# Minibinder mutations against a bacterial virulence factor domain-containing protein

Target sequence: MATYKILYWQEVPSQIRAEDGEDEITLPMPPKFMERIDQLATQRGLHGSDDYLAQWRWSDEEEREGSAQEVAEAVKAELESNCP

Starting binder: GPDERELARIFLRILERVLRDPELIKNYEEAIELVKKEAPGFPEEDVELVASPVWVRLHYYKSKQ

Co-folded model of the target and the binder:
Amino acid sequence: MATYKILYWQEVPSQIRAEDGEDEITLPMPPKFMERIDQLATQRGLHGSDDYLAQWRWSDEEEREGSAQEVAEAVKAELESNCP
Amino acid sequence: GPDERELARIFLRILERVLRDPELIKNYEEAIELVKKEAPGFPEEDVELVASPVWVRLHYYKSKQ
């Protein structure tokens, strides 16, 4: 049993943090997600500002069966499949 | 909150240093420790909200090398 949360910038996920009491795993999303964040930040006039930092947020924590690594990888795969 | 500007300044300063010297932090935990050093007394949640984007951005930077 692991808990996990997702770091978002506005609507874009950037990494997963998962913990299971033995391990703590941080798993970044593929590079295209950070590229999307940079693109949106520029388009929305937020890059290099206090407002840019304010857009980062952690999701609520959720539980899922598996190790921290297994859960982080499963969540990453799900987020990748939902990407337009 | 009243410390949002200070956190933003810390974020930008740390990010600039890390991108100039990527060996400053080698894992997520070292990013946390660096932010704690720059922002003593801040809640762990605020520390994570600064350290996590720094780590993601460094990871992205390295993936493009």

All structures and outcomes described here are predictions from a structural model and have not been verified by experiment.

Round 1. The predicted effect of V56I on binding is detrimental. In the parent, which is the best design so far, V56 of binder helix 3 rests against the target's strand residues S14 and Q15. With isoleucine, the model cannot place the binder reliably. The extra carbon may not fit so close to the strand, and valine stays.

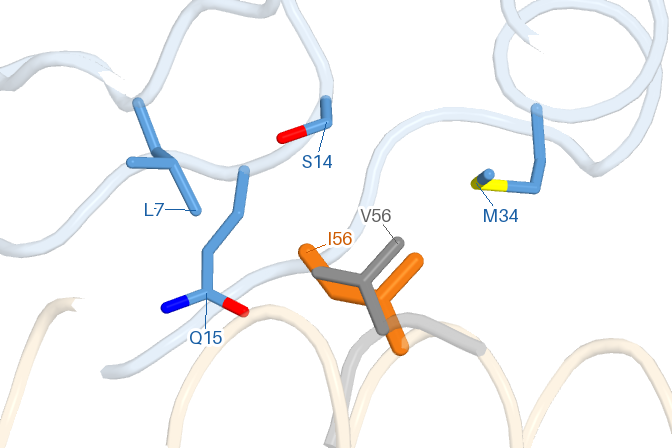
V56I near target L7, S14, Q15 and M34, with the old side chain in gray, the new one in orange and target residues in blue. Here and below, any dashes link polar atoms that lie close in one sampled model; a bond that most other predictions lack is treated as absent in the text.

Round 2. As a result of I32V, predicted affinity decreases. Binder I32, in helix 2, has no consistent contact with the target, and the variant has no dependable binding mode, so contacts do not explain the loss. The smaller valine might weaken the binder's own packing. The parent keeps I32.

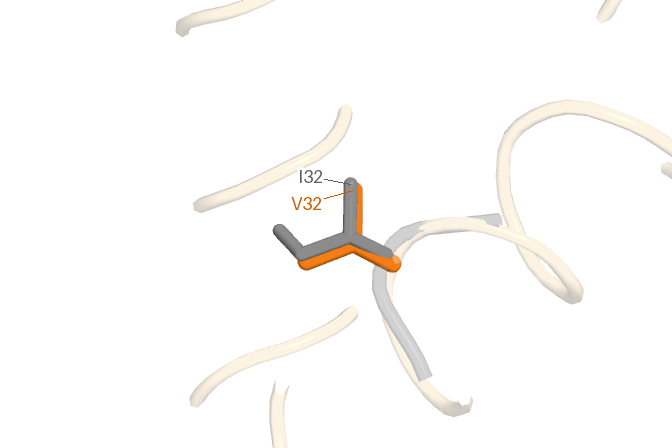
I32V, with no target residue close enough to be drawn.

Round 3. The E29S variant is predicted to bind about as well as the parent. E29, in binder helix 2, forms a salt bridge with target R17 but also lies near the like charge of target E24. Serine gives up both the attraction and the repulsion, which may roughly cancel. Elsewhere, the backbone of binder S52 gains a hydrogen bond to target Q15. The mutation is not adopted.

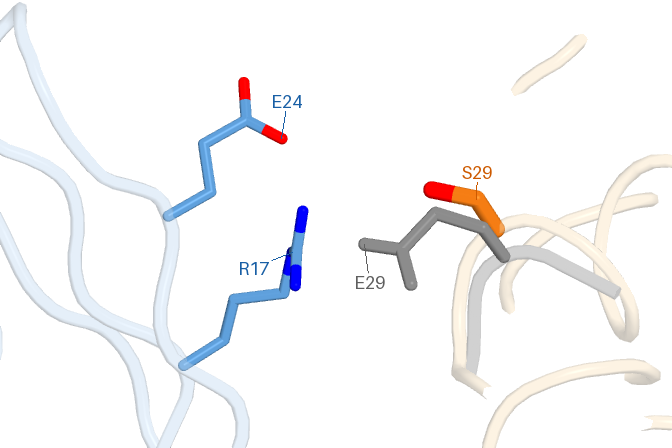
E29S beside target R17 and E24.

Round 4. With E48R, modelled binding gets much worse. E48, in binder helix 3, pairs with target K5 in a salt bridge, whereas the arginine variant finds no convincing position on the target. Reversing the charge probably turns attraction to the lysine into repulsion. Glutamate remains.

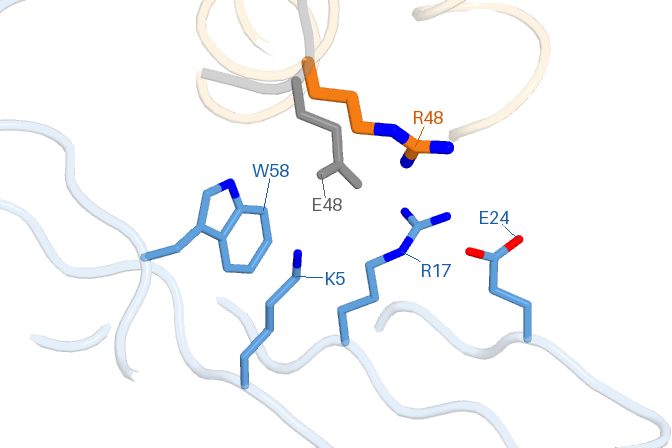
E48R with target K5, R17, E24 and W58.

Round 5. The computed verdict on Y60F is that it destabilizes binding. Y60, in binder helix 3, lies against P31, M34 and E35 of a target helix and hydrogen-bonds to E35. Phenylalanine keeps the ring but lacks the hydroxyl, and the complex becomes uncertain. This suggests that the hydrogen bond matters, and tyrosine is retained.

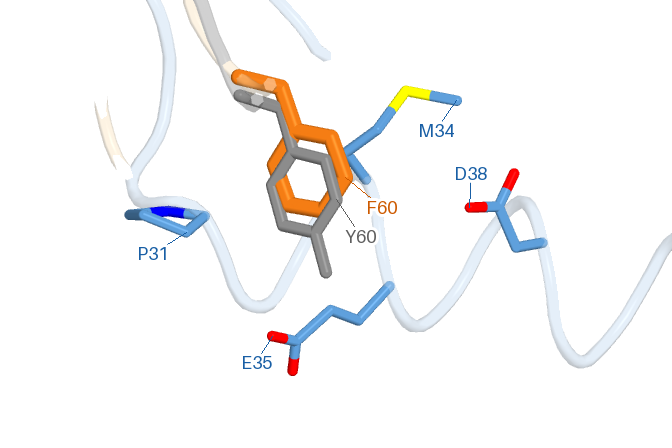
Y60F facing target P31, M34, E35 and D38.

Round 6. P53K has a strongly detrimental effect on predicted binding. Binder P53, in helix 3, sits against target W56, and the model cannot settle on a complex with lysine there. A long, charged side chain is probably costly to bury on this hydrophobic surface. The parent is unchanged.

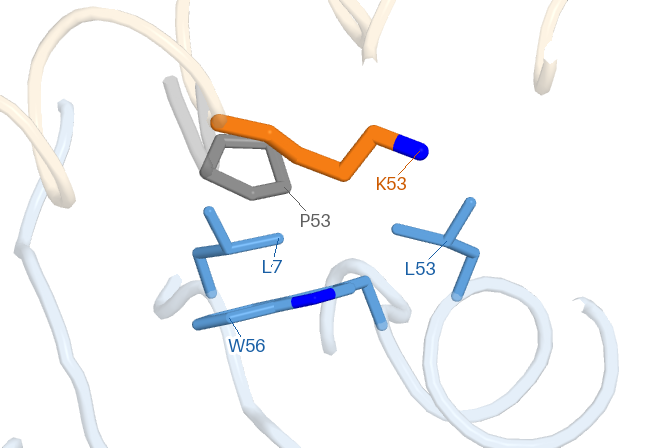
P53K among target L7, L53 and W56.

Round 7. Y28F lowers the expected affinity and is discarded. Y28, in binder helix 2, leans on target R17 and T26, while the phenylalanine variant cannot be positioned with confidence. The hydroxyl may suit these polar neighbors, although no specific hydrogen bond accounts for the difference.

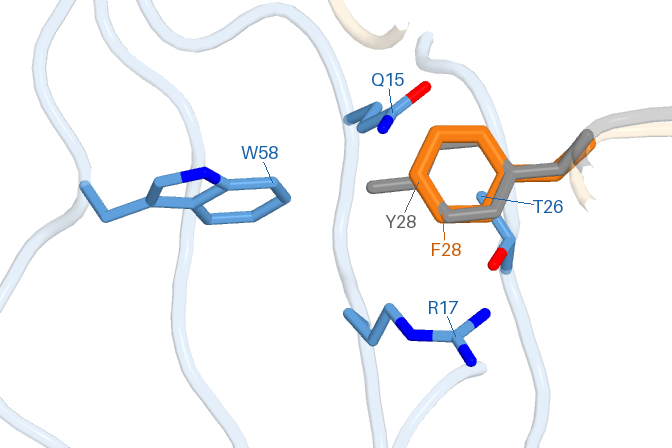
Y28F near target Q15, R17, T26 and W58.

Round 8. Set against the parent, the S52H variant is predicted to be a much weaker binder. S52, in binder helix 3, tucks against target L7 and W58. Histidine leaves the binding mode unresolved, probably because its ring needs more room than the site offers. It is not kept.

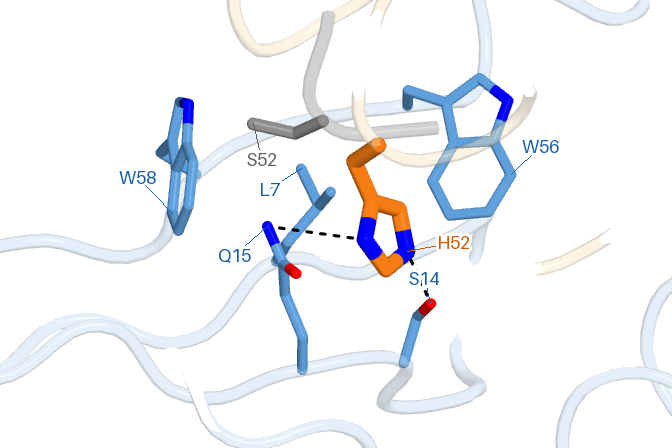
S52H among target L7, S14, Q15, W56 and W58.

Round 9. When it comes to Y28K, computed binding gets worse. The binder's ring against target R17 and T26 gives way to a flexible, positive side chain, and no reliable complex emerges. Lysine may be repelled by R17. Together with round 7, this suggests that the site prefers a ring with a polar tip, and Y28 stays.

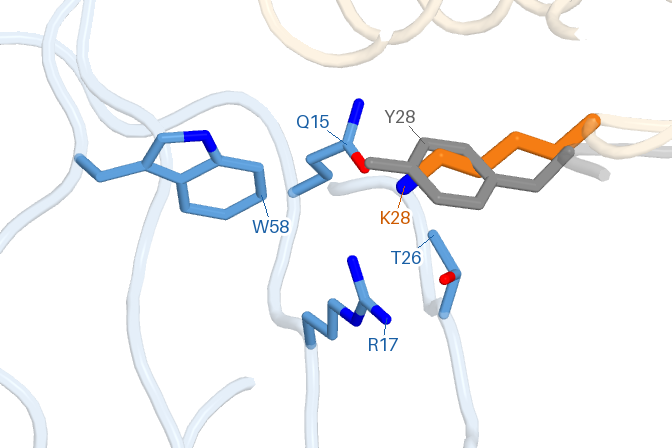
Y28K near target Q15, R17, T26 and W58.

Round 10. Y60I is predicted to be strongly destabilizing for binding and is dropped. Isoleucine has neither the ring that covers target P31, M34 and E35 nor the hydroxyl that reaches E35, and the binder's placement becomes doubtful. The loss is larger than with phenylalanine, so both parts of tyrosine probably contribute.

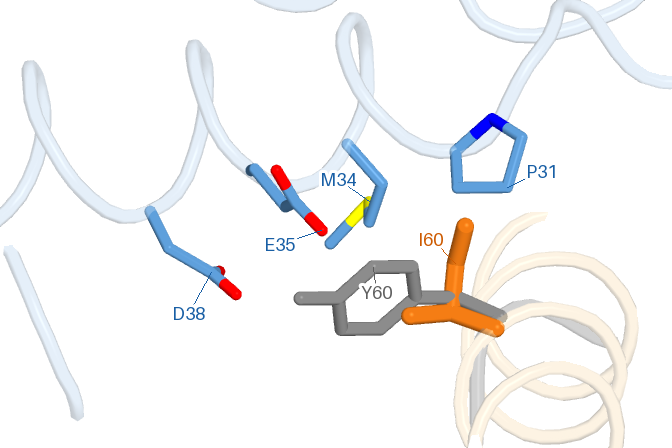
Y60I facing target P31, M34, E35 and D38.

Round 11. The modelled effect of E48N on binding is unfavorable. Asparagine is neutral and shorter than glutamate, so it cannot form the salt bridge with target K5, and the predicted complex is unreliable. The penalty is smaller than for arginine, plausibly because no repulsion is added. This round cannot separate charge from length, and E48 is kept.

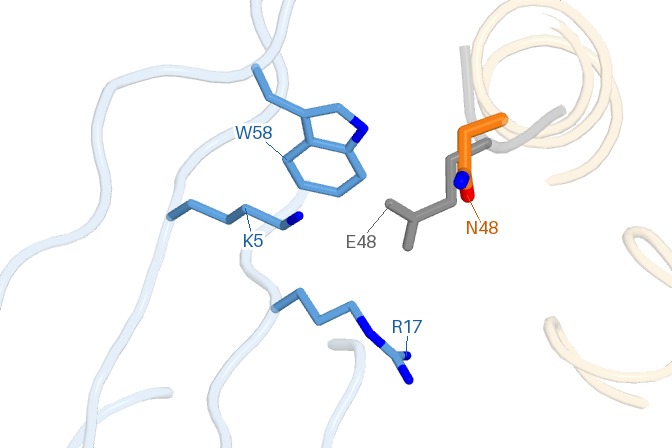
E48N with target K5, R17 and W58.

Round 12. As a result of H59M, predicted affinity increases. Both histidine and methionine at this site in binder helix 3 touch target P28, but the flexible, nonpolar methionine may fit the proline ring better. Binder V56 gains contact with target M34 and W56, and the backbone of binder S52 hydrogen-bonds to target Q15. The salt bridge from binder R5 to target D50 is lost. The H59M variant becomes the parent.

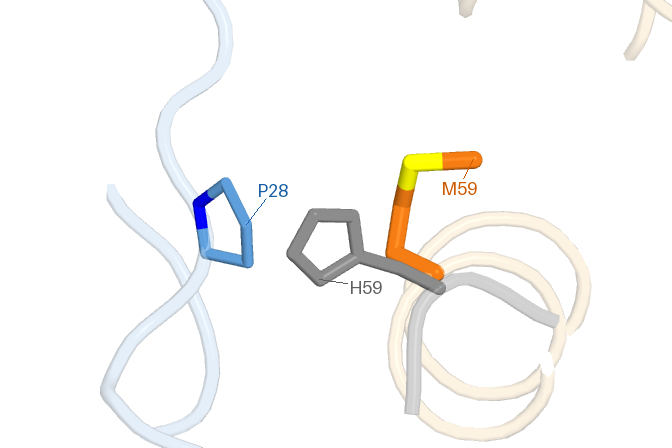
H59M against target P28.

Round 13. The Y60I variant of the new parent is predicted to bind far more weakly than that parent. Once again, removing the tyrosine that lies on target P31, M34 and E35 and hydrogen-bonds to E35 leaves no trustworthy complex. The neighboring binder M59 does not appear to compensate, and Y60 remains.

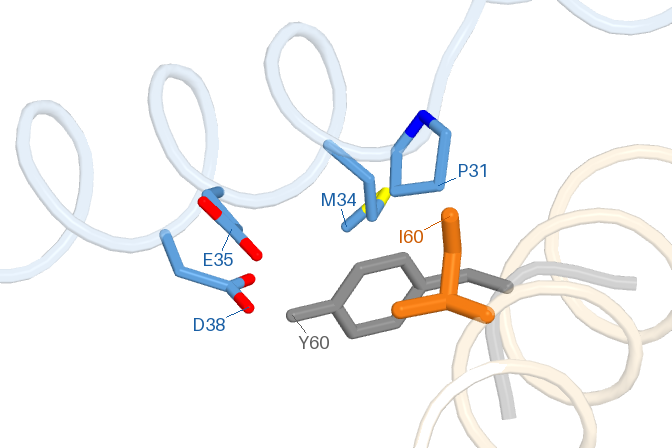
Y60I in the M59 background, with target P31, M34, E35 and D38.

Round 14. With S52G, predicted binding gets much better. Glycine gives up serine's contacts with target L7 and W58 but keeps the backbone hydrogen bond to target Q15. Binder E48 trades packing against target W58 for a backbone hydrogen bond to it, binder Y28 reaches W58, and binder A8 meets target L53. Removing the side chain probably lets helix 3 settle closer to the target's strands, which also fits the result with bulky histidine. S52G joins H59M in the parent.

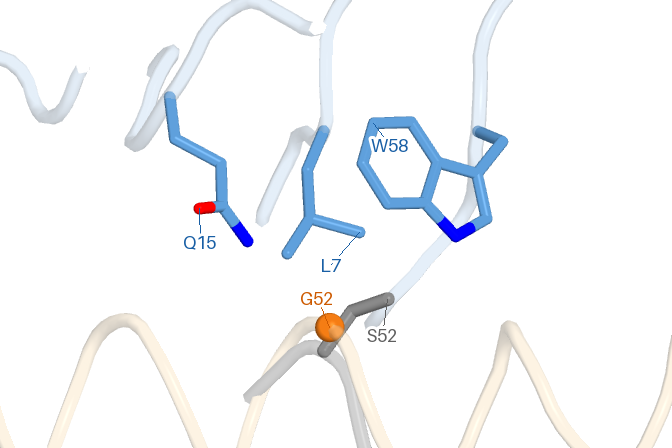
S52G beside target L7, Q15 and W58.

Round 15. The computed verdict on P53V is that it stabilizes binding. In this parent, proline touches target L7 and W56, while valine keeps only W56. In binder helix 1, L7 now meets target L53 and F11 meets target Y52, though A8 loses target L53. Unlike lysine, valine is compact and nonpolar, and unlike proline, it has a backbone NH that may steady the helix. The mutation is carried forward.

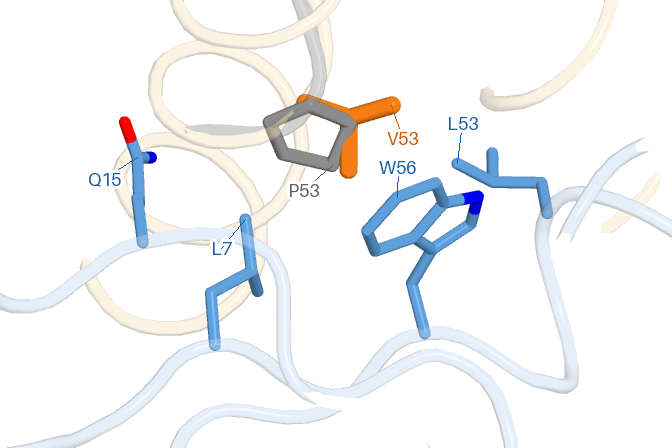
P53V with target L7, Q15, L53 and W56.

Round 16. The effect of L49F on modelled binding is severely detrimental. L49, in binder helix 3, lies on target W56 and R57, whereas phenylalanine contacts target L53 and W56. Binder L7 loses target L53, and the hydrogen bond from binder Y60 to target E35 disappears. So does the salt bridge from binder R5 to target D50, which had returned in the parent. Such scattered losses suggest that the larger ring shifts the whole binder. Leucine stays.

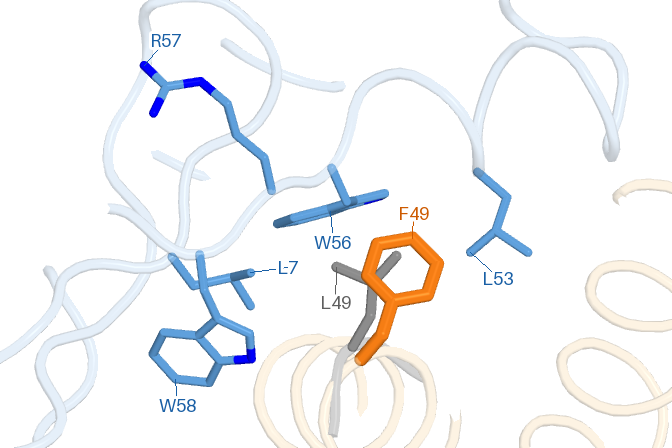
L49F among target L7, L53, W56, R57 and W58.

Round 17. After S63A, predicted affinity holds about level. At this position near the end of binder helix 3, serine and alanine both only graze target P31. The hydroxyl seems to contribute little, and the parent keeps serine.

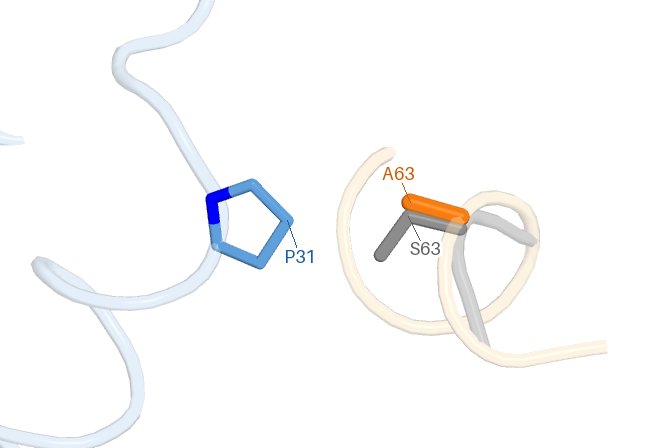
S63A near target P31.

Round 18. The E48Q variant is expected to be roughly equivalent to the parent as a binder. Glutamine loses the salt bridge with target K5 but preserves the backbone hydrogen bond to target W58. The negative charge therefore looks dispensable in this background. Glutamine may do better than asparagine because it matches glutamate's length, although asparagine was tried on an earlier parent. E48 is retained.

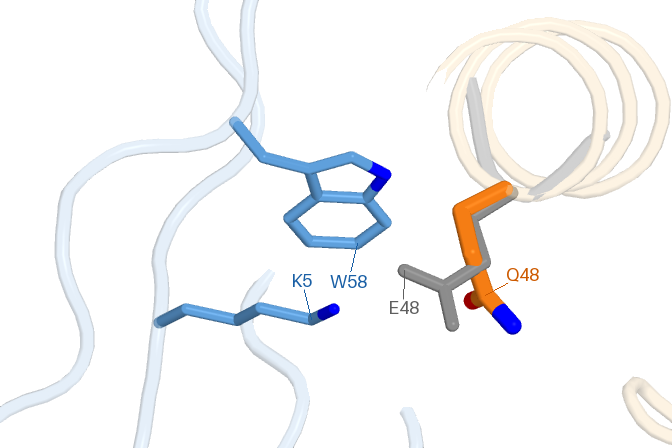
E48Q with target K5 and W58.

The best design carries S52G+P53V+H59M. It is predicted to bind far better than the starting binder, and its interface is modelled with confidence.

Final binder: GPDERELARIFLRILERVLRDPELIKNYEEAIELVKKEAPGFPEEDVELVAGVVWVRLMYYKSKQ

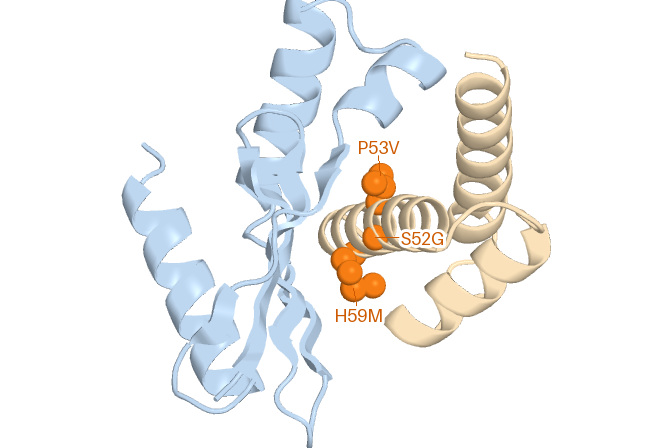
The whole final complex, with the target in pale blue, the binder in pale orange and the side chains that differ from the start as orange spheres.

The predictions favor a binder whose helix 3 fits closely against the target's strands. Binder position 52 does best as glycine, with its backbone bonded to target Q15. Around it, the preferred side chains are nonpolar and modest in size: leucine at 49 and valine at 53 on target W56, and valine at 56 on target S14, Q15, M34 and W56. Methionine at 59 suits target P28. Tyrosine is favored at binder position 60, where it covers target P31 and M34 and bonds to E35, and at 28, against target R17, T26 and W58. Position 48 accepts glutamate or glutamine near target K5 and W58, while positions 29 and 63 tolerate the small replacements tried.

The modelled interface also includes binder L7, A8, F11 and L12 along the target helix spanning S49 to L53, and salt bridges from binder R5, R57 and K64 to target D50, D38 and E35, respectively. None of these binder residues was mutated, so their importance is untested. The predictions argue against added bulk at binder positions 49, 52 and 56, positive charge at 28, 48 and 53, asparagine at 48, loss of the hydroxyl or ring at 28 or 60, and shortening I32 to valine.